A protein surface that mixes exposed hydrocarbon with charged groups sets a binder two tasks at once: to cover the nonpolar atoms, and to compensate any charge that it strips of water. The site considered here, on a DNA helicase from Bradyrhizobium ottawaense, was such a surface, with aliphatic and aromatic side chains lying among arginines and carboxylates. All the structures and binding outcomes that follow were computed, and none was measured.

The target sequence was: MAFYVIQQTTDLFGPDFPDFKRVEVGLSASQKALAAPPVIVECNEEAKSFGRFLVKTVQKLRAKNIRQIAVVCHGETYWEDLRSEFVASQLPLHVLTQRGERLAPDQPLVVLSRPNFIGGQEFDAVVLVGLEQGLVPPRIVDNPALAAAIEQQVLREMYLSITRARTRLIVAINQGAMPNNIIEGARAQSLISSGTIA

The starting design, a minibinder of 77 residues, was: DRRIKFKMSQVMYSIYMIIQTFDRLEKRLERIFRNGGRISKDDFERLKEDINDLIFYQDQLVEKIFELLELIREINQ

Co-folded model of the target and the binder:
């Protein structure tokens, strides 16, 4: 996933523009036992809301002994609903509101964040939210320069979010929504697949 | 020049996000006003988040403008 996003940035903007660095993650034997391939999970009609679906998704990960989980909300569409549902949950929640916050590395933790605050942190699992067509990147009418600028930033934010994951990457898609073109491209190359939490 | 275009796009994005963040803040204040002007603890925390987002994008805008100006200075030497 991370190298795919680097390649998309290079293809669109050339090799001189991405400010990416390679991230290498060493896994312990216990972390390797928790690892699974990247997956797209789709909200169904049984969930009362997308926010509740995300809370249940995190609960499933915790039931599998995934201790440190980040939920990264891309764009603005789902932030308020996710924040409300996660605050109302009984999860050990921390909402990131600024860069450089210190987190307790040895305790179970659920972090809710926007992409710009997640840098410098690493998590056992990362759940990506809002990477849907028409939402991220947003549709921009009659301003191709702005549209390109937003698309470039979306690629950078996706790279930062994806590289926070040690063992699992989950992309959550709301009922009736389509993944954005970057996620669909990765699925077409078998880098991520639709499924359930293993 | 590709480097100038890239820095310009980062400036444009920062401006766009500042405008979006102000719109979100305005809508939250309007919701608070409709609820009788009472600010709950949750409302206060959400307002702080909006302000922190604004500070972040403002700092980013200033940073990208200075980087752009430095790049222009380097090219003209």
């Amino acid at each position: 996933m991370a190298f795919y996003v680097i390649q998309q940035t290079t293809d669109l903007f050339g090799p001189d523009f991405p400010d990416f660095k390679r991230v290498e993650v060493g896994l312990s034997a216990s972390q390797k036992a928790l690892a699974a391939p990247p997956v797209i999970v789709e909200c169904n009609e049984e969930a009362k809301s997308f926010g509740r679906f995300l809370v249940k998704t995190v609960q499933k990960l915790r039931a599998k002994n995934i201790r440190q989980i980040a939920v990264v909300c891309h764009g603005e569409t789902y932030w308020e609903d996710l924040r409300s549902e996660f605050v109302a949950s009984q999860l050990p929640l921390h909402v990131l509101t600024q860069r450089g916050e210190r987190l307790a590395p040895d305790q179970p933790l659920v972090v809710l964040s926007r992409p710009n605050f997640i840098g410098g942190q690493e998590f056992d699992a990362v759940v990506l939210v809002g990477l849907e067509q028409g939402l991220v990147p947003p549709r921009i009418v009659d301003n191709p320069a702005l549209a390109a600028a937003i698309e470039q930033q979306v690629l950078r934010e996706m790279y930062l979010s994806i590289t926070r994951a040690r063992t699992r990457l989950i992309v959550a898609i709301n009922q009736g929504a389509m993944p954005n073109n970057i996620i669909e491209g990765a699925r077409a190359q078998s880098l991520i697949s639709s499924g359930t939490i293993a | 020049d590709r480097r100038i275009k890239f820095k310009m796009s980062q400036v444009m994005y920062s401006i766009y996000m500042i405008i979006q963040t102000f719109d979100r803040l305005e809508k939250r204040l309007e919701r608070i006003f409709r609820n009788g002007g009472r600010i709950s603890k949750d409302d206060f925390e959400r307002l702080k988040e909006d302000i922190n987002d604004l500070i972040f994008y403002q700092d980013q805008l200033v940073e990208k403008i200075f980087e752009l100006l430095e790049l222009i200075r380097e090219i003209n030497q």

Two binder helices formed the interface. Helix 1 laid Met12, Tyr13 and Tyr16 against a nonpolar patch that included the target's Leu146 and Ile150, while helix 2 faced the target's Glu80, Arg83, Arg99, Arg114 and Phe117. Each mutant was made from the best design then available, called the template, and every swap refers to a binder position.

With D53L, the binder was predicted to grip the target far more avidly. Asp53, on helix 2, had formed a salt bridge with the target's Arg114. Leucine instead lay against both that arginine and the neighbouring Phe117, and the binder's Arg24 gained packing with the target's Glu76. An arginine offers a hydrocarbon stem as well as a charge, and covering it beside an aromatic ring was plausibly worth more than the ion pair. This mutant became the template.

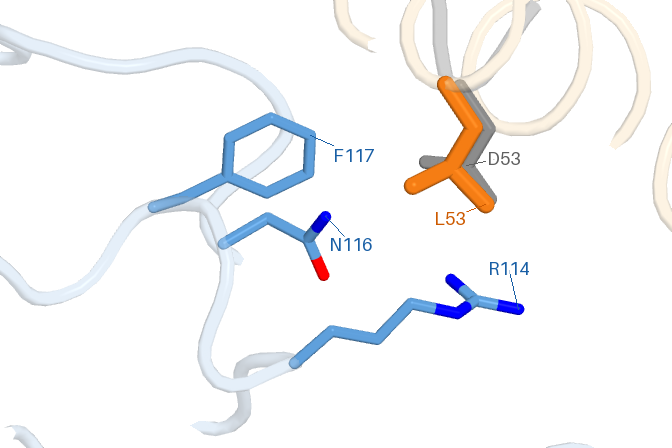
D53L beside the target's Arg114, Asn116 and Phe117, with the old side chain gray, the new one orange and target residues blue. In every panel, a dashed line is a polar contact in that particular model; the text follows the consensus of the predictions, so the two can differ.

Swapping in D42I left an about equally good binder in the prediction. Asp42, on helix 2, had paired with the target's Arg83, whereas isoleucine found no lasting partner, and several contacts shifted elsewhere. The salt bridge seemed dispensable, perhaps because the binder's Glu49 also engaged that arginine. The template was kept.

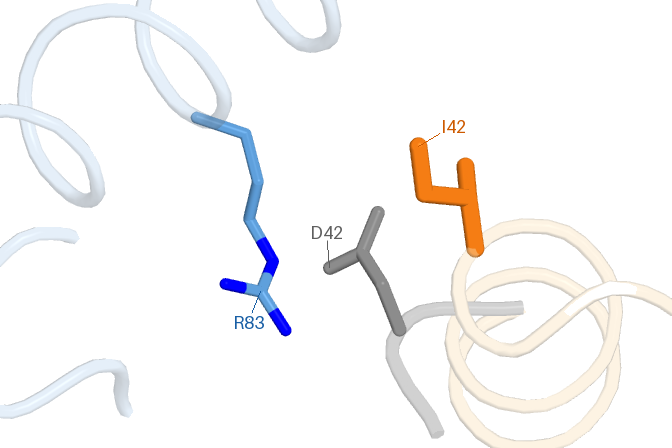
D42I and the target's Arg83.

The Y13E mutant's modelled binding fell far short of the template's. Tyr13, on helix 1, had rested against the target's Ile150 and Gln153 and hydrogen-bonded to its Glu157. The mutant could not be placed reliably on the target, so its contacts were unknown. Presumably it suffered from losing the ring, from bringing a negative charge toward Glu157, or from both. The swap was discarded.

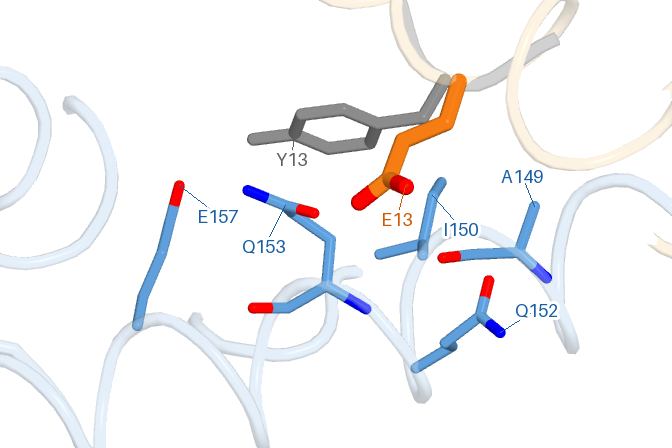
Y13E, laid onto the earlier design's pose, near the target's Ile150, Gln153 and Glu157.

Predicted affinity for the Q10R mutant stayed about the same. Gln10, on helix 1, had only grazed the target's Gln152 and Arg156. The arginine packed against Arg156 but brought two positive charges together, and these effects may have cancelled. The template retained glutamine.

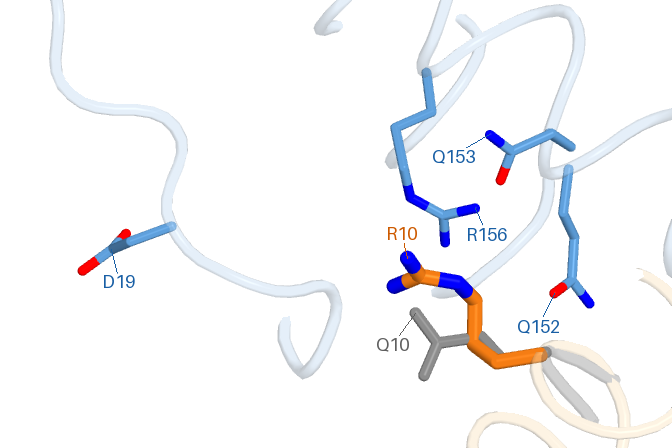
Q10R among the target's Asp19, Gln152 and Arg156.

Together, R46N and L53Y were expected to weaken binding. On helix 2, Asn46 gave up the arginine's salt bridge to the target's Glu80 and hydrogen bond to its Ser84, although it still touched Glu80 and hydrogen-bonded to Arg83. Tyr53 met the target's Arg114 and Asn116 but lacked the leucine's contact with Phe117. Either swap could have been responsible, and neither was kept.

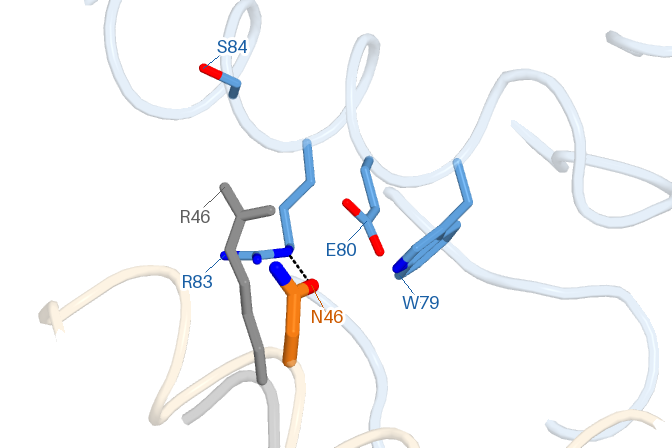
R46N with the target's Trp79, Glu80, Arg83 and Ser84.

Versus the template, the D42I and F56Y mutant was computed to be about as good a binder. Ile42 again had no steady partner. On helix 2, Tyr56 lay against the target's Arg99, Asn116 and Phe117 just as phenylalanine had, so the added hydroxyl apparently offered little. The template stood.

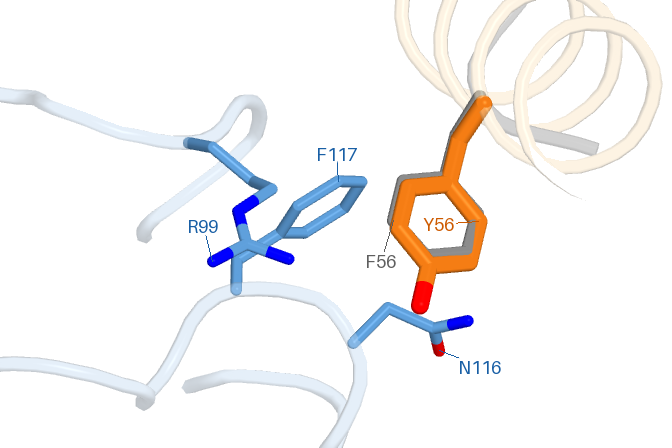
F56Y beside the target's Arg99, Asn116 and Phe117.

With Y13S and F56G, the binder was predicted to hold the target far less avidly. Both helices lost an aromatic ring from the interface, and no dependable bound arrangement emerged. Serine is too short to fill a tyrosine's place, and glycine tends to destabilize helices. The result agreed with that of Y13E, although the damage could not be divided between the swaps. Both were dropped.

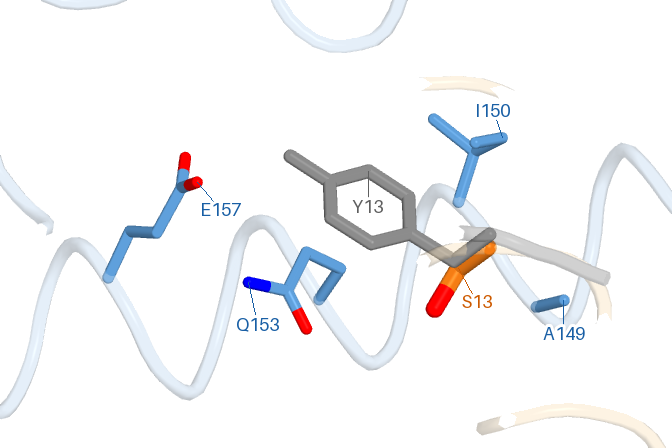
Y13S with the target's Ala149, Ile150, Gln153 and Glu157.

Swapping in R2T left the binder's modelled strength much as it was. In this template, Arg2 at the start of helix 1 merely brushed the target's Gly14 and Pro15, and threonine made no persistent contact. There was probably little to lose, and the swap was not adopted.

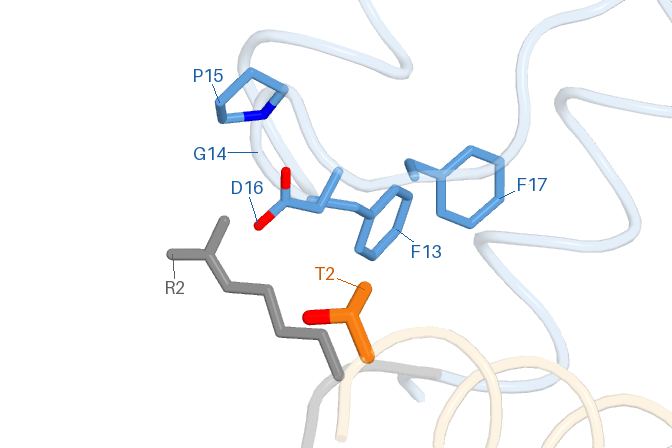
R2T near the target's Gly14, Pro15, Asp16 and Phe17.

The F6I and F56D mutant outperformed the template in predicted binding. On helix 1, Ile6 preserved the phenylalanine's contact with the target's Phe17 but not that with Gln152. Asp56 turned simple packing into a salt bridge with the target's Arg99 and a hydrogen bond with its Asn116, while still touching Phe117. The binder's Leu53 and Tyr57 also settled against Asn116. A carboxylate plausibly suited these polar neighbours better than a ring did, but neither swap was tested alone. Both entered the template.

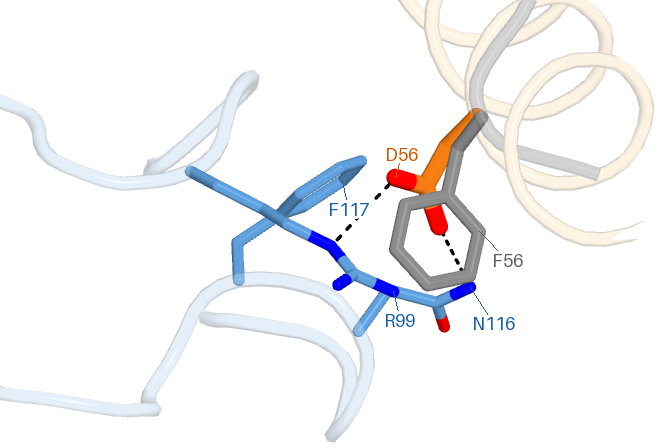
F56D beside the target's Arg99, Asn116 and Phe117.

Predicted affinity for the R46L and E49D mutant went up. Arg46 had paired with the target's Glu80 at the price of sitting near its Arg83, whereas leucine packed against Glu80 without that repulsion. One turn along helix 2, Asp49 maintained the glutamate's salt bridge to Arg83 and added packing and a hydrogen bond with the target's Trp79. The binder's Glu45 also took over from Asp42 as a partner of Arg83. Relief of charge crowding and the new tryptophan contact may both have helped, and the pair was carried forward.

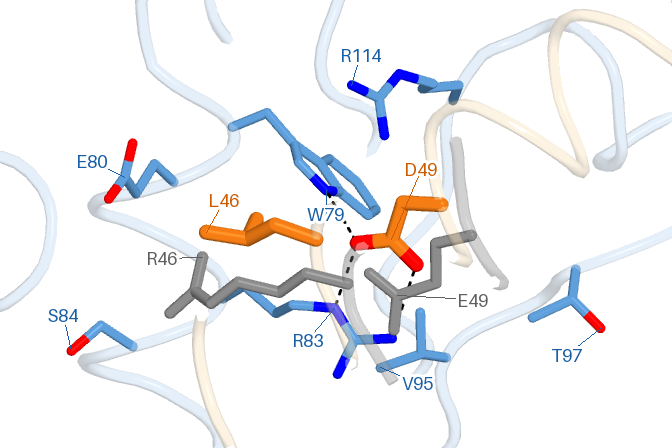
R46L and E49D with the target's Trp79, Glu80, Arg83 and Ser84.

I55K with Q60F was expected to leave binding about as it was. On helix 2, neither isoleucine nor lysine at position 55 held on to the target. Gln60 had skimmed the target's Asn116 and Gln153, and phenylalanine only skimmed its Arg99 and Gln153. A larger nonpolar group apparently gained nothing without a surface close enough to cover, and the template was unchanged.

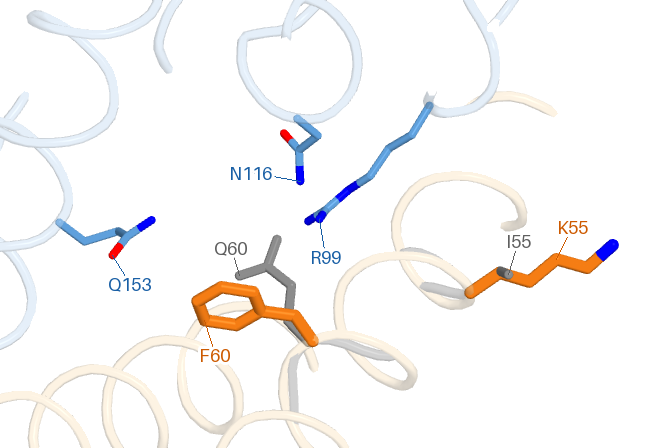
I55K and Q60F with the target's Arg99, Asn116 and Gln153.

Set against the template, the K7R and S9N mutant was probably an equally good binder, by the computation. Position 7, on helix 1, had no stable contact before or after. Asn9 lay against the target's Ala149, as serine had, and added a hydrogen bond to its Gln152. Such a bond often just replaces one made to water, which may explain the lack of gain. Neither swap was retained.

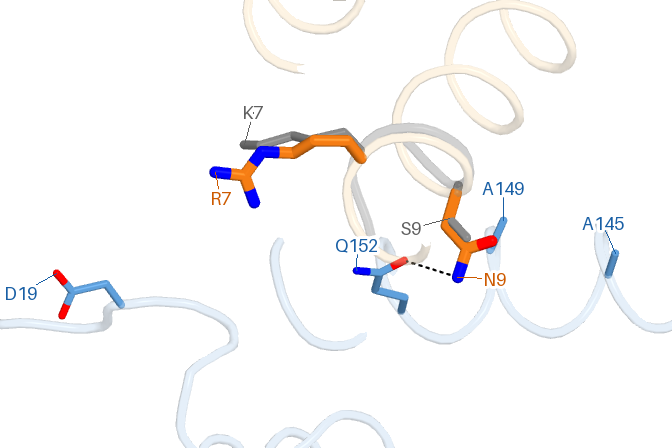
K7R and S9N with the target's Asp19, Ala149 and Gln152.

With E45D, the binder was modelled as binding much as before. Both acids, on helix 2, packed against the target's Arg83 and formed a salt bridge with it, suggesting that the flexible arginine could accommodate either length. Glu45 remained in the template.

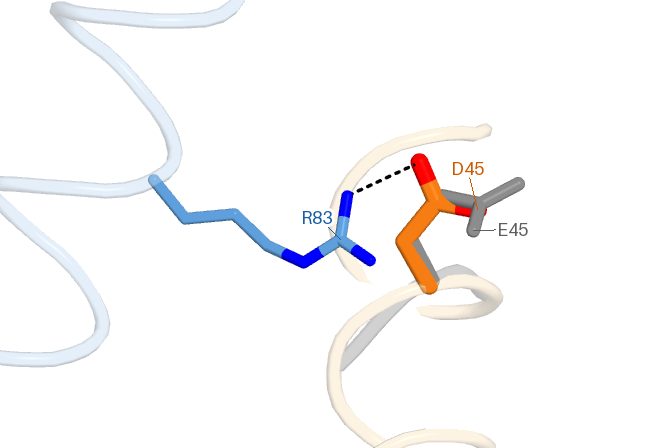
E45D and the target's Arg83.

Swapping in S9F and Y57Q was predicted to leave a much weaker binder. Phe9 touched the target's Ala145 as well as Ala149, but the binder's Gln10 lost its packing with the target's Arg156. On helix 2, Tyr57 had both packed against and hydrogen-bonded to the target's Asn116, which glutamine scarcely reached. The bulky ring may have displaced helix 1, or the tyrosine may have been an important support; this mutant could not distinguish the two. It was set aside.

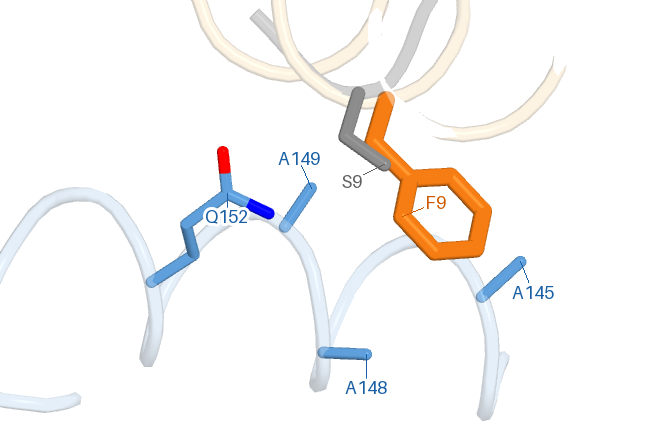
S9F beside the target's Ala145, Ala148, Ala149 and Gln152.

The computed binding of the R2M and D50E mutant paralleled that of the template. Methionine lost the salt bridge that Arg2 made, in this template, with the target's Asp16. On helix 2, Asp50 had sat near the like charge of the target's Glu76, while glutamate made no regular contact. A lost attraction may have offset a lost repulsion, or both may have been minor. The template stayed in place.

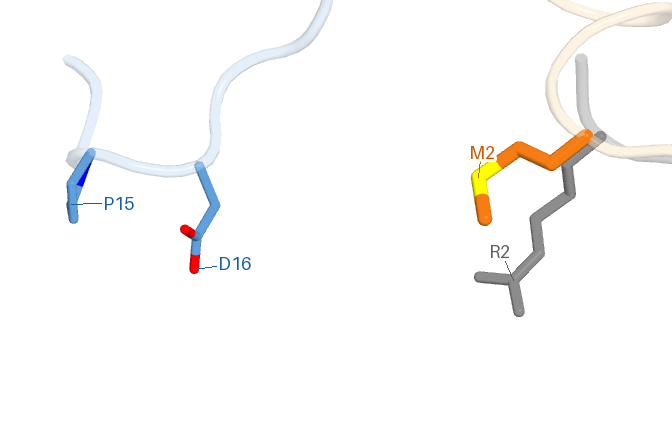
R2M near the target's Pro15 and Asp16.

Predicted affinity for the K7R mutant was essentially unchanged. Neither lysine nor arginine engaged the target steadily, and the swap conserved the charge, so little difference was to be expected. Lys7 was kept.

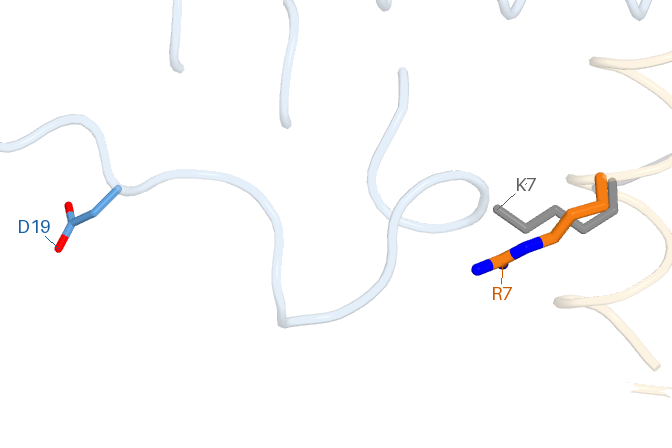
K7R and the target's Asp19.

Q10E with E45D was expected to make little difference to binding. Gln10 had packed against the target's Arg156, and glutamate formed a salt bridge with it. However, the new charge lay near the target's Asp19, and the binder's Lys64 now approached Arg156, so repulsions may have consumed the benefit. Asp45 again preserved the pairing with the target's Arg83. Neither swap was taken up.

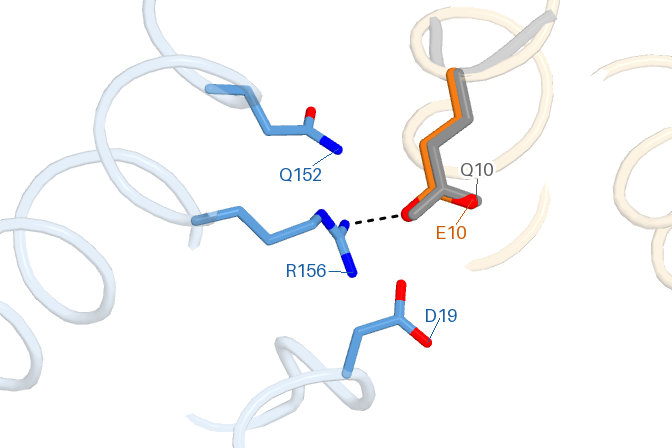
Q10E among the target's Asp19, Gln152 and Arg156.

The best design overall therefore carried F6I, R46L, E49D, D53L and F56D. It was predicted to bind far better than the starting design, and its interface was modelled with confidence.

Its sequence was: DRRIKIKMSQVMYSIYMIIQTFDRLEKRLERIFRNGGRISKDDFELLKDDINLLIDYQDQLVEKIFELLELIREINQ

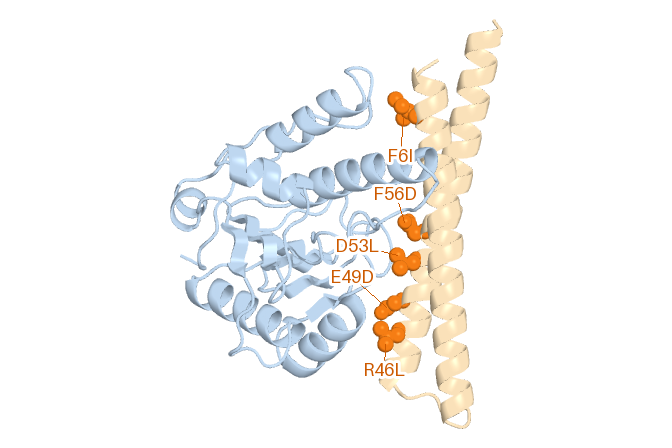
The whole final complex, with the target pale blue, the binder pale orange and the side chains that differ from the start as orange spheres.

On helix 1, the predictions favored a tyrosine at position 13, able to cover the target's Ile150 and hydrogen-bond to its Glu157. The binder's Met12 and Tyr16 covered the adjoining nonpolar patch, although neither was varied. Position 9 accepted a modest polar side chain, and isoleucine sufficed at position 6 against the target's Phe17.

On helix 2, they favored leucine at position 53, against the target's Arg114 and Phe117, the clearest gain from a single swap. Paired swaps supported aspartate at 56 for the target's Arg99 and Asn116, and leucine at 46 with aspartate at 49 for its Trp79, Glu80 and Arg83. The predictions argued against replacing the binder's Tyr13, against combining a bulky residue at 9 with the loss of Tyr57, and against asparagine at 46 with tyrosine at 53. They offered little reward for changing side chains at the fringe of the interface, or for adding a charge that met a like charge nearby.